# Reading a nanobody interface on a BrnT family toxin

Target, a bacterial BrnT family toxin: MQFEWDDNKAKRNERKHRVSFSEAMTSFYDPRQVAFYDVDHSNDEDRDLLLGHSSQGRLLLVSYTLRGNTIRIISARRATRQEEKDYARGI

Starting nanobody (VHH): QWQLVESGGGLVQAGGSLRLSCTASGFTGSVHTWGWYRQTAGNEREWVAFINHLGLANYADSVKGRFTISRDNAKNTVYLQMNSLKPEDTAVYYCAAKPVSSLSSSWGQGTPVTVSS

In silico complex, binder last:
């Protein structure tokens, strides 16, 4: 399993959201992670969302696609208050 | 209505191996994340291992190098290969499955594992 991303998107995301894609990658190892599909838009690859704690302890929402055996990170931000509540219910 | 069915528990001597299985019987969707947990009397369930829909796995420190989680998506089944078992691995083992777009996990009934010294 490998991770990839566009470096320019990663820089813009870090400026905008203060979250690096290196940190976002670590959210995929949270055993309590929650996945979302928007069922009204399930045919859109950009709709794969993961909610999980990073190695720094922050709860992140990570947008990604799966390309073969590679995870492409598209964006990452800190969870909203509602997303924190959703995560707490997930266990 | 679908349910999780664990199997493969039992009595084994220290140093031995067991393979646990858990199947989502009657399930027609996709499981995003599978987990294994264990519980001893009077204690909360302890996370042991997980594997997500991408095939990423992680383990509790107490089992790293001894236990291996794997999944077979065609059978909606998760496995836990437990090697080099120790008496402290004695517990009831539960599988958990979190379907895609579900906020919460479904749990199995548990399968007892006893490791004798």
């Amino acid at each position: 399993m490998q991770f990839e991303w566009d470096d320019n998107k990663a820089k813009r995301n870090e400026r905008k959201h203060r979250v690096s894609f290196s940190e976002a990658m670590t959210s995929f190892y949270d055993p309590r992670q929650v996945a979302f599909y928007d069922v009204d838009h399930s045919n859109d690859e950009d709709r794969d969302l993961l909610l999980g704690h990073s190695s720094q302890g922050r709860l992140l929402l990570v947008s990604y696609t799966l390309r073969g055996n590679t995870i492409r990170i598209i964006s990452a931000r800190r969870a909203t208050r509602q997303e924190e509540k959703d995560y707490a219910r997930g266990i | 209505q679908w349910q999780l069915v664990e199997s493969g528990g039992g009595l084994v001597q220290a140093g031995g191996s067991l393979r646990l299985s858990c199947t989502a019987s009657g399930f027609t969707g996709s499981v995003h994340t599978w987990g294994w947990y264990r519980q001893t009397a009077g204690n909360e369930r302890e996370w042991v291992a997980f594997i997500n829909h991408l095939g990423l796995a992680n383990y509790a420190d107490s089992v790293k190098g001894r236990f291996t989680i794997s999944r077979d998506n065609a059978k909606n089944t998760v496995y836990l290969q437990m090697n080099s078992l120790k008496p402290e691995d004695t517990a009831v083992y539960y599988c958990a499955a979190k379907p895609v777009s579900s906020l919460s996990s479904s749990w199995g009934q548990g399968t007892p594992v006893t490791v004798s010294s």

The site includes a target strand running from Val34 to Tyr37, the helix and loop before it (Phe28 to Gln33), and a largely hydrophobic patch around Tyr64, Leu66 and Ile71. The nanobody meets it mainly through its three binding loops, CDR1 to CDR3. Numbering is sequential along each chain and follows no antibody scheme.

All structures here are computed models, and all outcomes are predictions rather than measurements. Each trial makes one or more swaps in the running best, initially the starting nanobody.

## CDR3 at positions 103 and 98

Q: Binder Leu103 rests against target Phe36 and Asp86, with a backbone hydrogen bond to Gly90. True or false: phenylalanine in place of Leu103 strengthens predicted binding?

A: True, predicted binding improves greatly, and the swap is carried forward. The ring also reaches target Val34, Leu51 and Tyr87, probably filling a hydrophobic hollow more completely. The backbone bond shifts to target Ile91, which binder Ser105 now bonds too, while binder Lys98 loses its bond to the backbone of target Gln33.

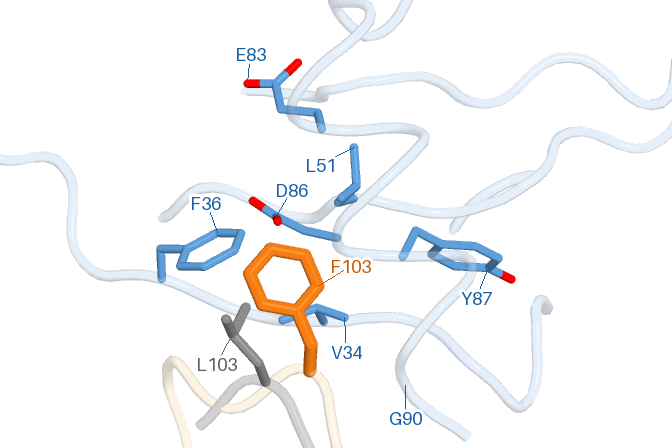
Phenylalanine (new, orange) in place of Leu103 (old, gray), with target residues in blue, including Val34, Phe36, Leu51 and Tyr87. Dashes in these pictures mark polar contacts in a single prediction; the text counts only contacts that most of the models share.

Q: Binder Lys98 now hydrogen-bonds to the backbone of target Arg32. What is the expected outcome of leucine in place of Lys98?

A: Binding is likely much impaired, and the model cannot place the nanobody reliably. Leucine's side chain cannot donate a hydrogen bond, so a polar anchor may be lost.

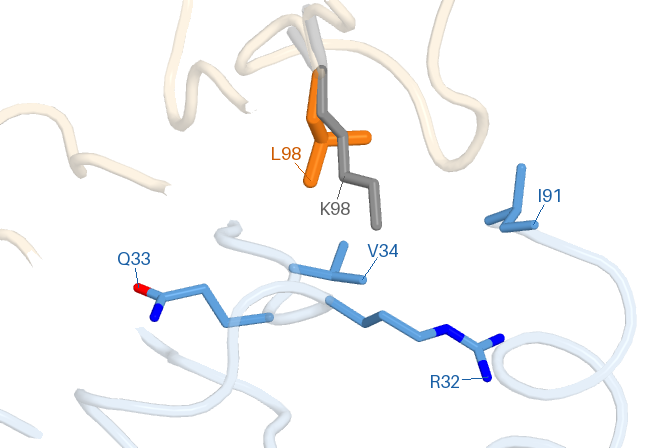
Leucine in place of Lys98, laid onto the earlier pose beside target Arg32 and Gln33.

## The CDR2 face and the far end of CDR3

Q: Binder Phe50 covers target Tyr29, Asp30 and Pro31, while binder Leu54 sits among target Phe28, Tyr64, Leu66 and Ile71. What do leucine in place of Phe50 and phenylalanine in place of Leu54 do to the interaction?

A: They loosen the predicted interaction sharply, leaving no dependable pose. Shrinking one contact or crowding the other could be responsible, but the pair cannot tell us which.

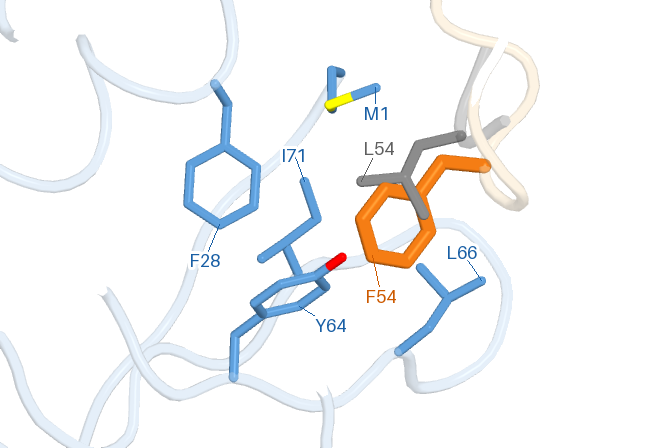
Phenylalanine in place of Leu54, with target Phe28, Tyr64, Leu66 and Ile71.

Q: Binder Asn52 lies against target Gln33 and hydrogen-bonds to it. True or false: leucine in place of Asn52 strengthens predicted binding?

A: False; predicted binding gets much weaker, and the nanobody's placement becomes uncertain. Leucine is similar in size, which suggests that the polar amide is what matters.

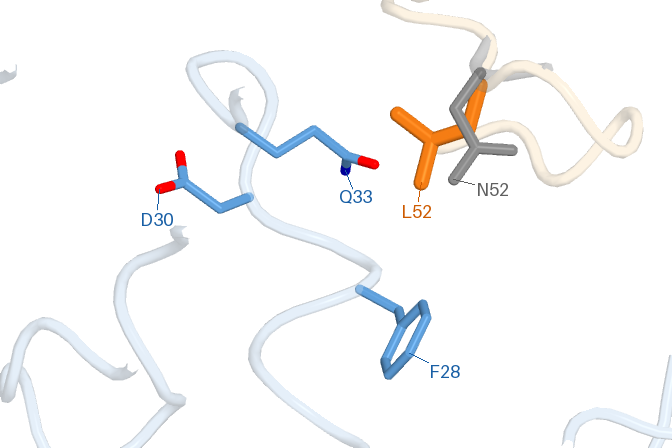
Leucine in place of Asn52, laid onto the earlier pose near target Phe28, Asp30 and Gln33.

Q: Binder Phe103 contacts target Val34, Phe36, Leu51, Asp86 and Tyr87, and both it and binder Ser105 bond to the backbone of target Ile91. What should we expect from leucine in place of Phe103 with proline in place of Ser105?

A: Binding is predicted to fall far below the running best. Leu103 keeps only target Val34 and Asp86, and Pro105, which has no backbone hydrogen to donate, just grazes target Gly90. The first trial suggests that losing the ring is costly, but proline's share is unknown.

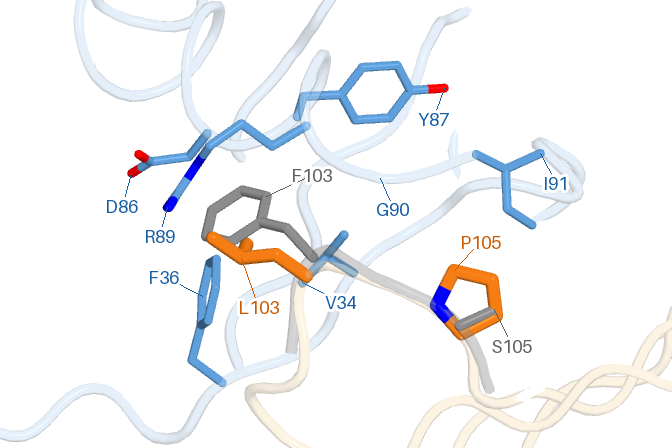
Leucine in place of Phe103 and proline in place of Ser105, with target Val34, Asp86, Gly90 and Ile91.

Q: Binder Leu56 touches target Met1, Phe28 and Tyr29, and binder Phe103 occupies the hollow by target Leu51. How do serine in place of Leu56 and tyrosine in place of Phe103 affect the interaction?

A: The modelled interaction loosens greatly, with no trustworthy pose. Serine offers less nonpolar surface and tyrosine may bury a hydroxyl, so either could contribute.

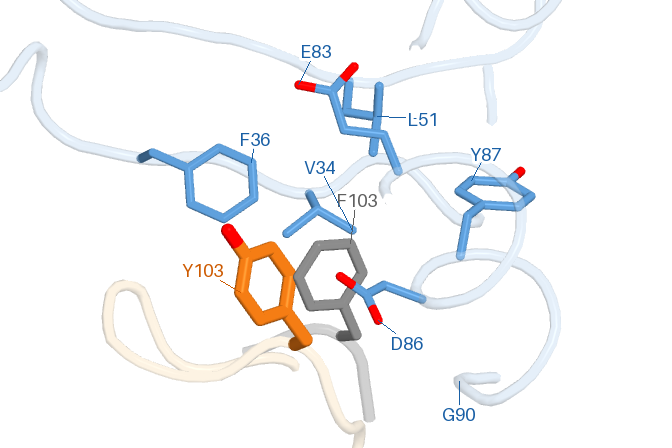
Tyrosine in place of Phe103, laid onto the earlier pose among target Val34, Phe36, Leu51 and Tyr87.

## CDR1 and CDR3 along the target strand

Q: Binder His32 leans on target Gln33 and Ala35. True or false: phenylalanine in place of His32 strengthens predicted binding?

A: True, predicted binding improves, and Phe32 joins the running best. It keeps both contacts and adds target Leu50. A less polar residue may suit this spot.

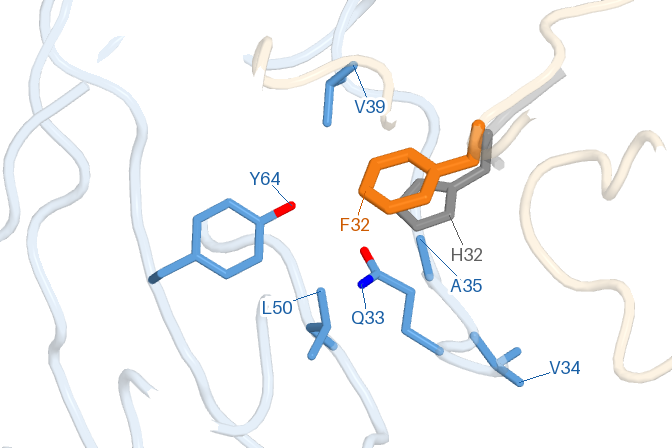
Phenylalanine in place of His32, with target Gln33, Ala35 and Leu50.

Q: Binder Val100 sits against target Phe36 and Tyr37. What is the expected outcome of tyrosine in place of Val100?

A: Binding is likely impaired. The tyrosine touches target Ala35 and Tyr37 but not Phe36. Elsewhere, binder Phe32 reaches target Val34, and binder Asn58 bonds to the backbone of target Tyr29. Despite these gains, compact valine may fit better beside the strand.

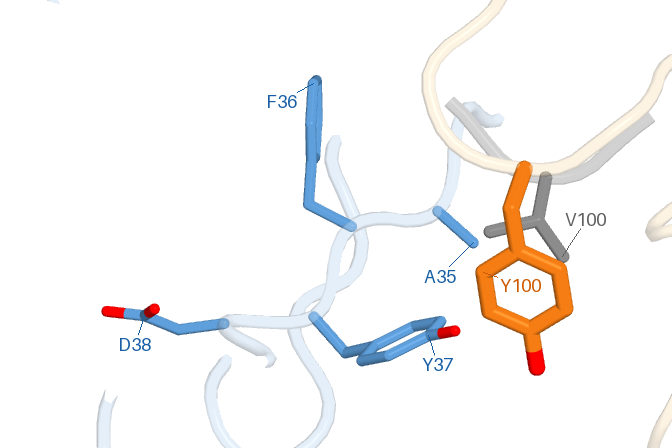
Tyrosine in place of Val100, with target Ala35, Phe36, Tyr37 and Asp38.

Q: Binder Phe32 contacts target Gln33, Ala35 and Leu50, while binder Ser104 only brushes target Arg89, Gly90 and Ile91. What do proline in place of Phe32 and isoleucine in place of Ser104 do to the interaction?

A: They tighten the predicted interaction, and both are carried forward. The contacts do not explain why: Pro32 has no lasting hold on the target, and Ile104 merely skims target Gly90. A change in loop shape is possible, but neither swap can take the credit alone.

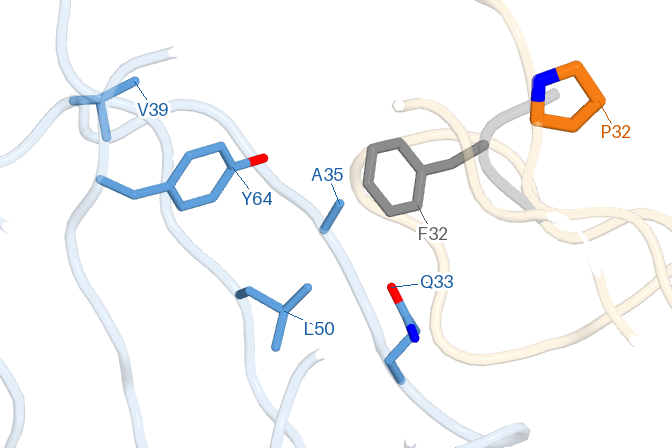
Proline in place of Phe32, with target Gln33, Ala35 and Leu50.

Q: Binder Val100 now touches target Ala35, Phe36 and Tyr37. True or false: in this setting, tyrosine in place of Val100 strengthens predicted binding?

A: False; predicted binding gets weaker. Tyrosine keeps those contacts and adds hydrogen bonds to target Asp48 and the backbone of Phe36. Contacts alone do not account for the drop, though valine's preference for an extended backbone might.

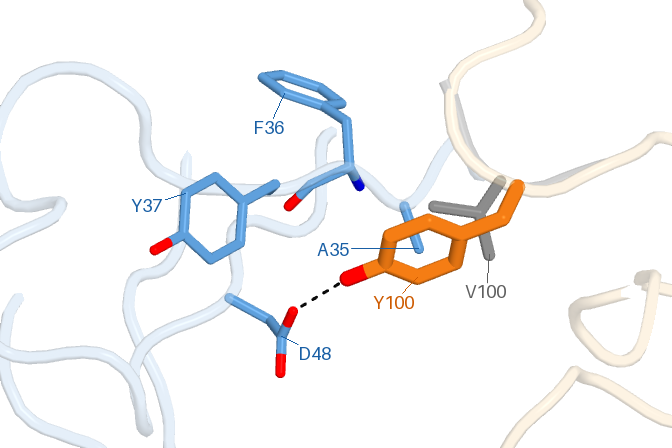
Tyrosine in place of Val100, with target Phe36, Tyr37 and Asp48.

Q: Binder Lys98 still bonds to the backbone of target Arg32. With Pro32 and Ile104 in the binder, what should we expect from leucine in place of Lys98?

A: Predicted binding is again severely impaired, and no reliable pose emerges. The same result in two settings supports a role for lysine's long, charged side chain.

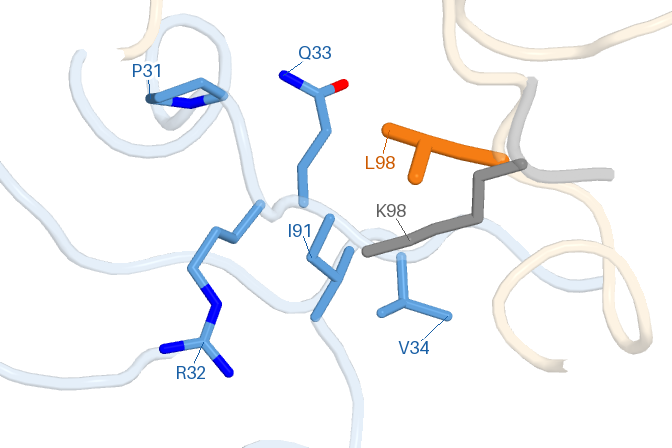
Leucine in place of Lys98, laid onto the earlier pose near target Pro31, Arg32 and Gln33.

Q: Binder Lys98 holds the backbone of target Arg32, and binder Ser101 pairs backbone to backbone with target Ala35. How do asparagine in place of Lys98 and tyrosine in place of Ser101 affect the interaction?

A: The computed interaction loosens greatly. Asn98 only grazes target Gln33 and Val34. Tyr101 keeps the pairing, lies against target Phe36 and Tyr37, and bonds to the latter's backbone. Asparagine may be too short to replace lysine, although this trial does not isolate it.

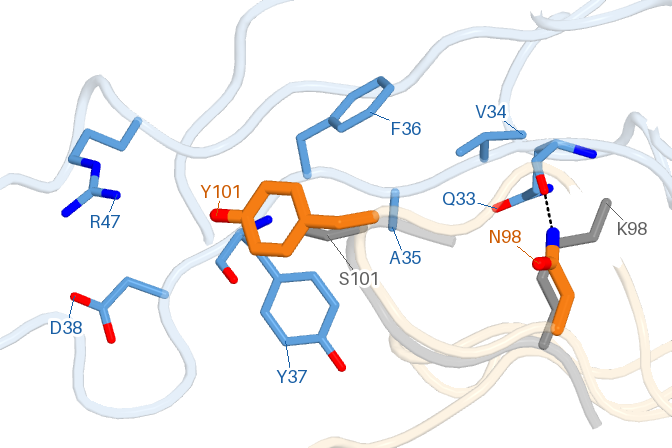
Tyrosine in place of Ser101 and asparagine in place of Lys98, along target Gln33 to Tyr37.

## CDR2 around the hydrophobic patch

Q: Binder Leu54 nestles among target Phe28, Tyr64, Leu66 and Ile71. True or false: tyrosine in place of Leu54 strengthens predicted binding?

A: False; predicted binding gets much weaker. Tyrosine keeps these partners and adds target Met1, but binder Asn52 stops packing against target Gln33, and binder His53 leaves target Ala35. The larger ring probably displaces its neighbours in the loop.

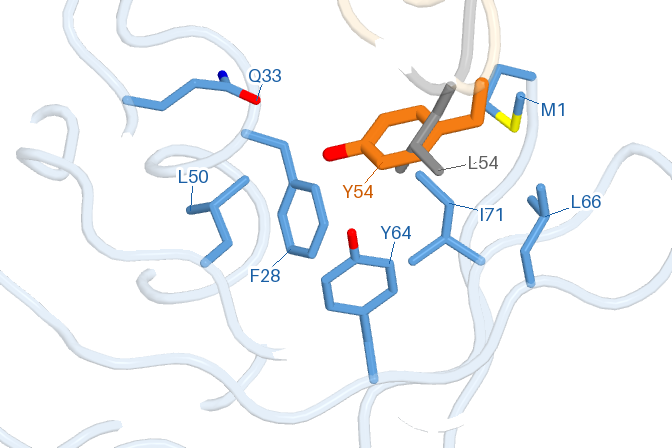
Tyrosine in place of Leu54, with target Met1, Phe28, Tyr64, Leu66 and Ile71.

Q: Binder Asn58 rests on target Tyr29, and binder Ile104 skims target Gly90. What is the expected outcome of isoleucine in place of Asn58 with asparagine in place of Ile104?

A: Binding is likely much impaired. Ile58 still meets target Tyr29, and Asn104 lightly touches target Arg89 to Ile91. These small changes in contact explain little, and either swap could be responsible.

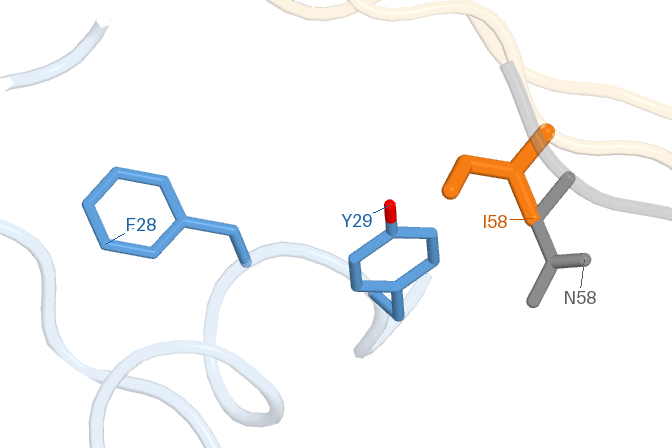
Isoleucine in place of Asn58, with target Phe28 and Tyr29.

Q: Binder His53 touches target Ala35 and hydrogen-bonds to Tyr64, while binder Ser102 brushes target Val34. What do threonine in place of His53 and phenylalanine in place of Ser102 do to the interaction?

A: They loosen the predicted interaction sharply, and the model settles on no clear pose. Threonine may fall short of target Tyr64, or the new ring may lack room.

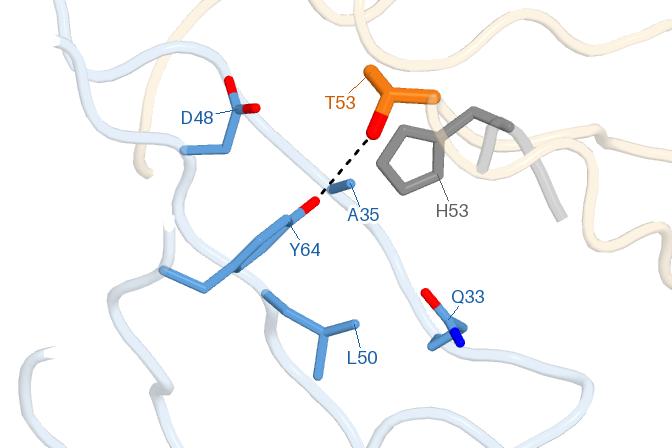
Threonine in place of His53, with target Ala35 and Tyr64.

Q: Binder Leu54 contacts target Phe28, Tyr64, Leu66 and Ile71. True or false: isoleucine in place of Leu54 strengthens predicted binding?

A: False; predicted binding is essentially unchanged, and the running best keeps leucine. Isoleucine loses target Tyr64 but holds the others, suggesting that the patch accepts an aliphatic side chain of this size.

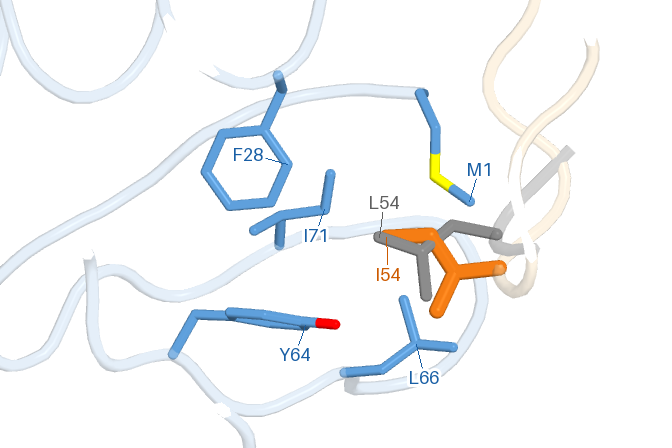
Isoleucine in place of Leu54, with target Phe28, Tyr64, Leu66 and Ile71.

Q: Binder Asn58 lies against target Tyr29. What should we expect from tyrosine in place of Asn58?

A: Binding is predicted to be far weaker, with no dependable placement of the nanobody. There may be too little space for a large ring beside target Tyr29.

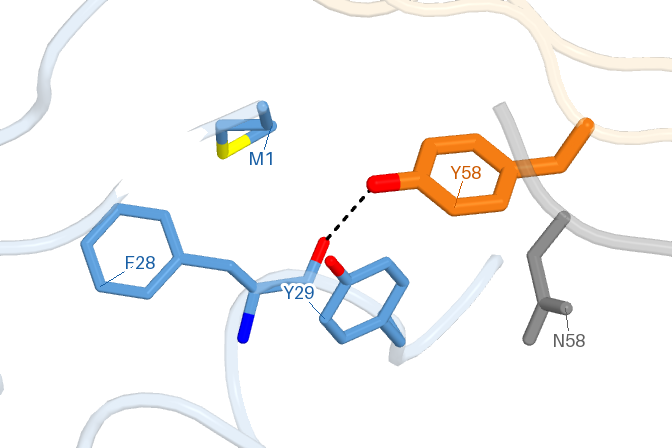
Tyrosine in place of Asn58, with target Met1, Phe28 and Tyr29.

Q: Binder Leu56 now touches target Met1, Phe3 and Tyr29. What does glutamate in place of Leu56 do to the interaction?

A: It loosens the modelled interaction greatly and leaves the pose uncertain. A carboxylate would probably have to shed water against this largely nonpolar surface, with little in return.

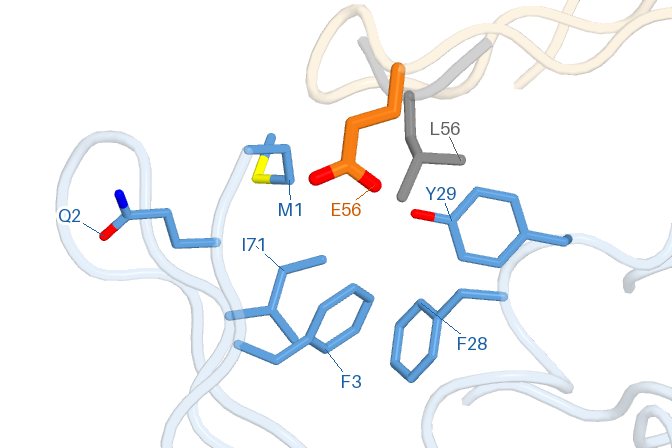
Glutamate in place of Leu56, laid onto the earlier pose beside target Met1, Phe3 and Tyr29.

## The whole interface

The overall best design: QWQLVESGGGLVQAGGSLRLSCTASGFTGSVPTWGWYRQTAGNEREWVAFINHLGLANYADSVKGRFTISRDNAKNTVYLQMNSLKPEDTAVYYCAAKPVSSFISSWGQGTPVTVSS

It carries proline in place of His32, phenylalanine in place of Leu103 and isoleucine in place of Ser104, and is predicted to bind far better than the starting nanobody.

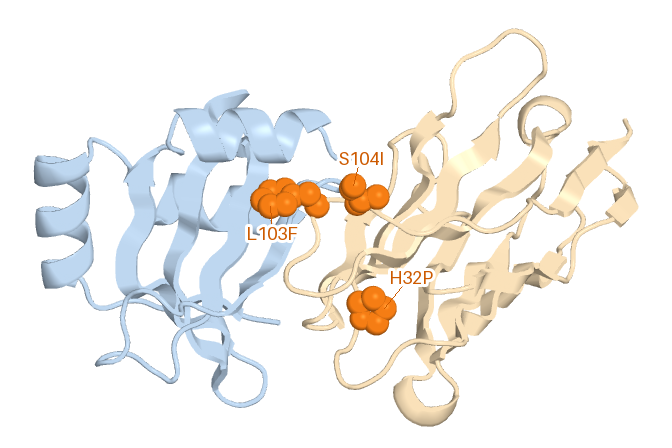
The final complex, with the target pale blue, the binder pale orange and side chains that differ from the start as orange spheres.

In the binder's CDR3, the predictions favor phenylalanine at 103 for the hollow lined by target Val34, Phe36, Leu51 and Tyr87. They also favor lysine at 98 to reach the target backbone and compact valine at 100, beside the backbone pairing of binder Ser101 with target Ala35.

In CDR2, they favor polar asparagine at 52, leucine or isoleucine at 54, nonpolar leucine at 56 and small asparagine at 58. Binder Phe50 and His53 look worth keeping, and Pro32 with Ile104 is favored, though the evidence for these comes from paired swaps.

The predictions argue against tyrosine at binder positions 54, 58 or 100, leucine at the hydrogen-bonding positions 52 and 98, and a negative charge at 56. On this target, added contacts alone are no guarantee of better predicted binding.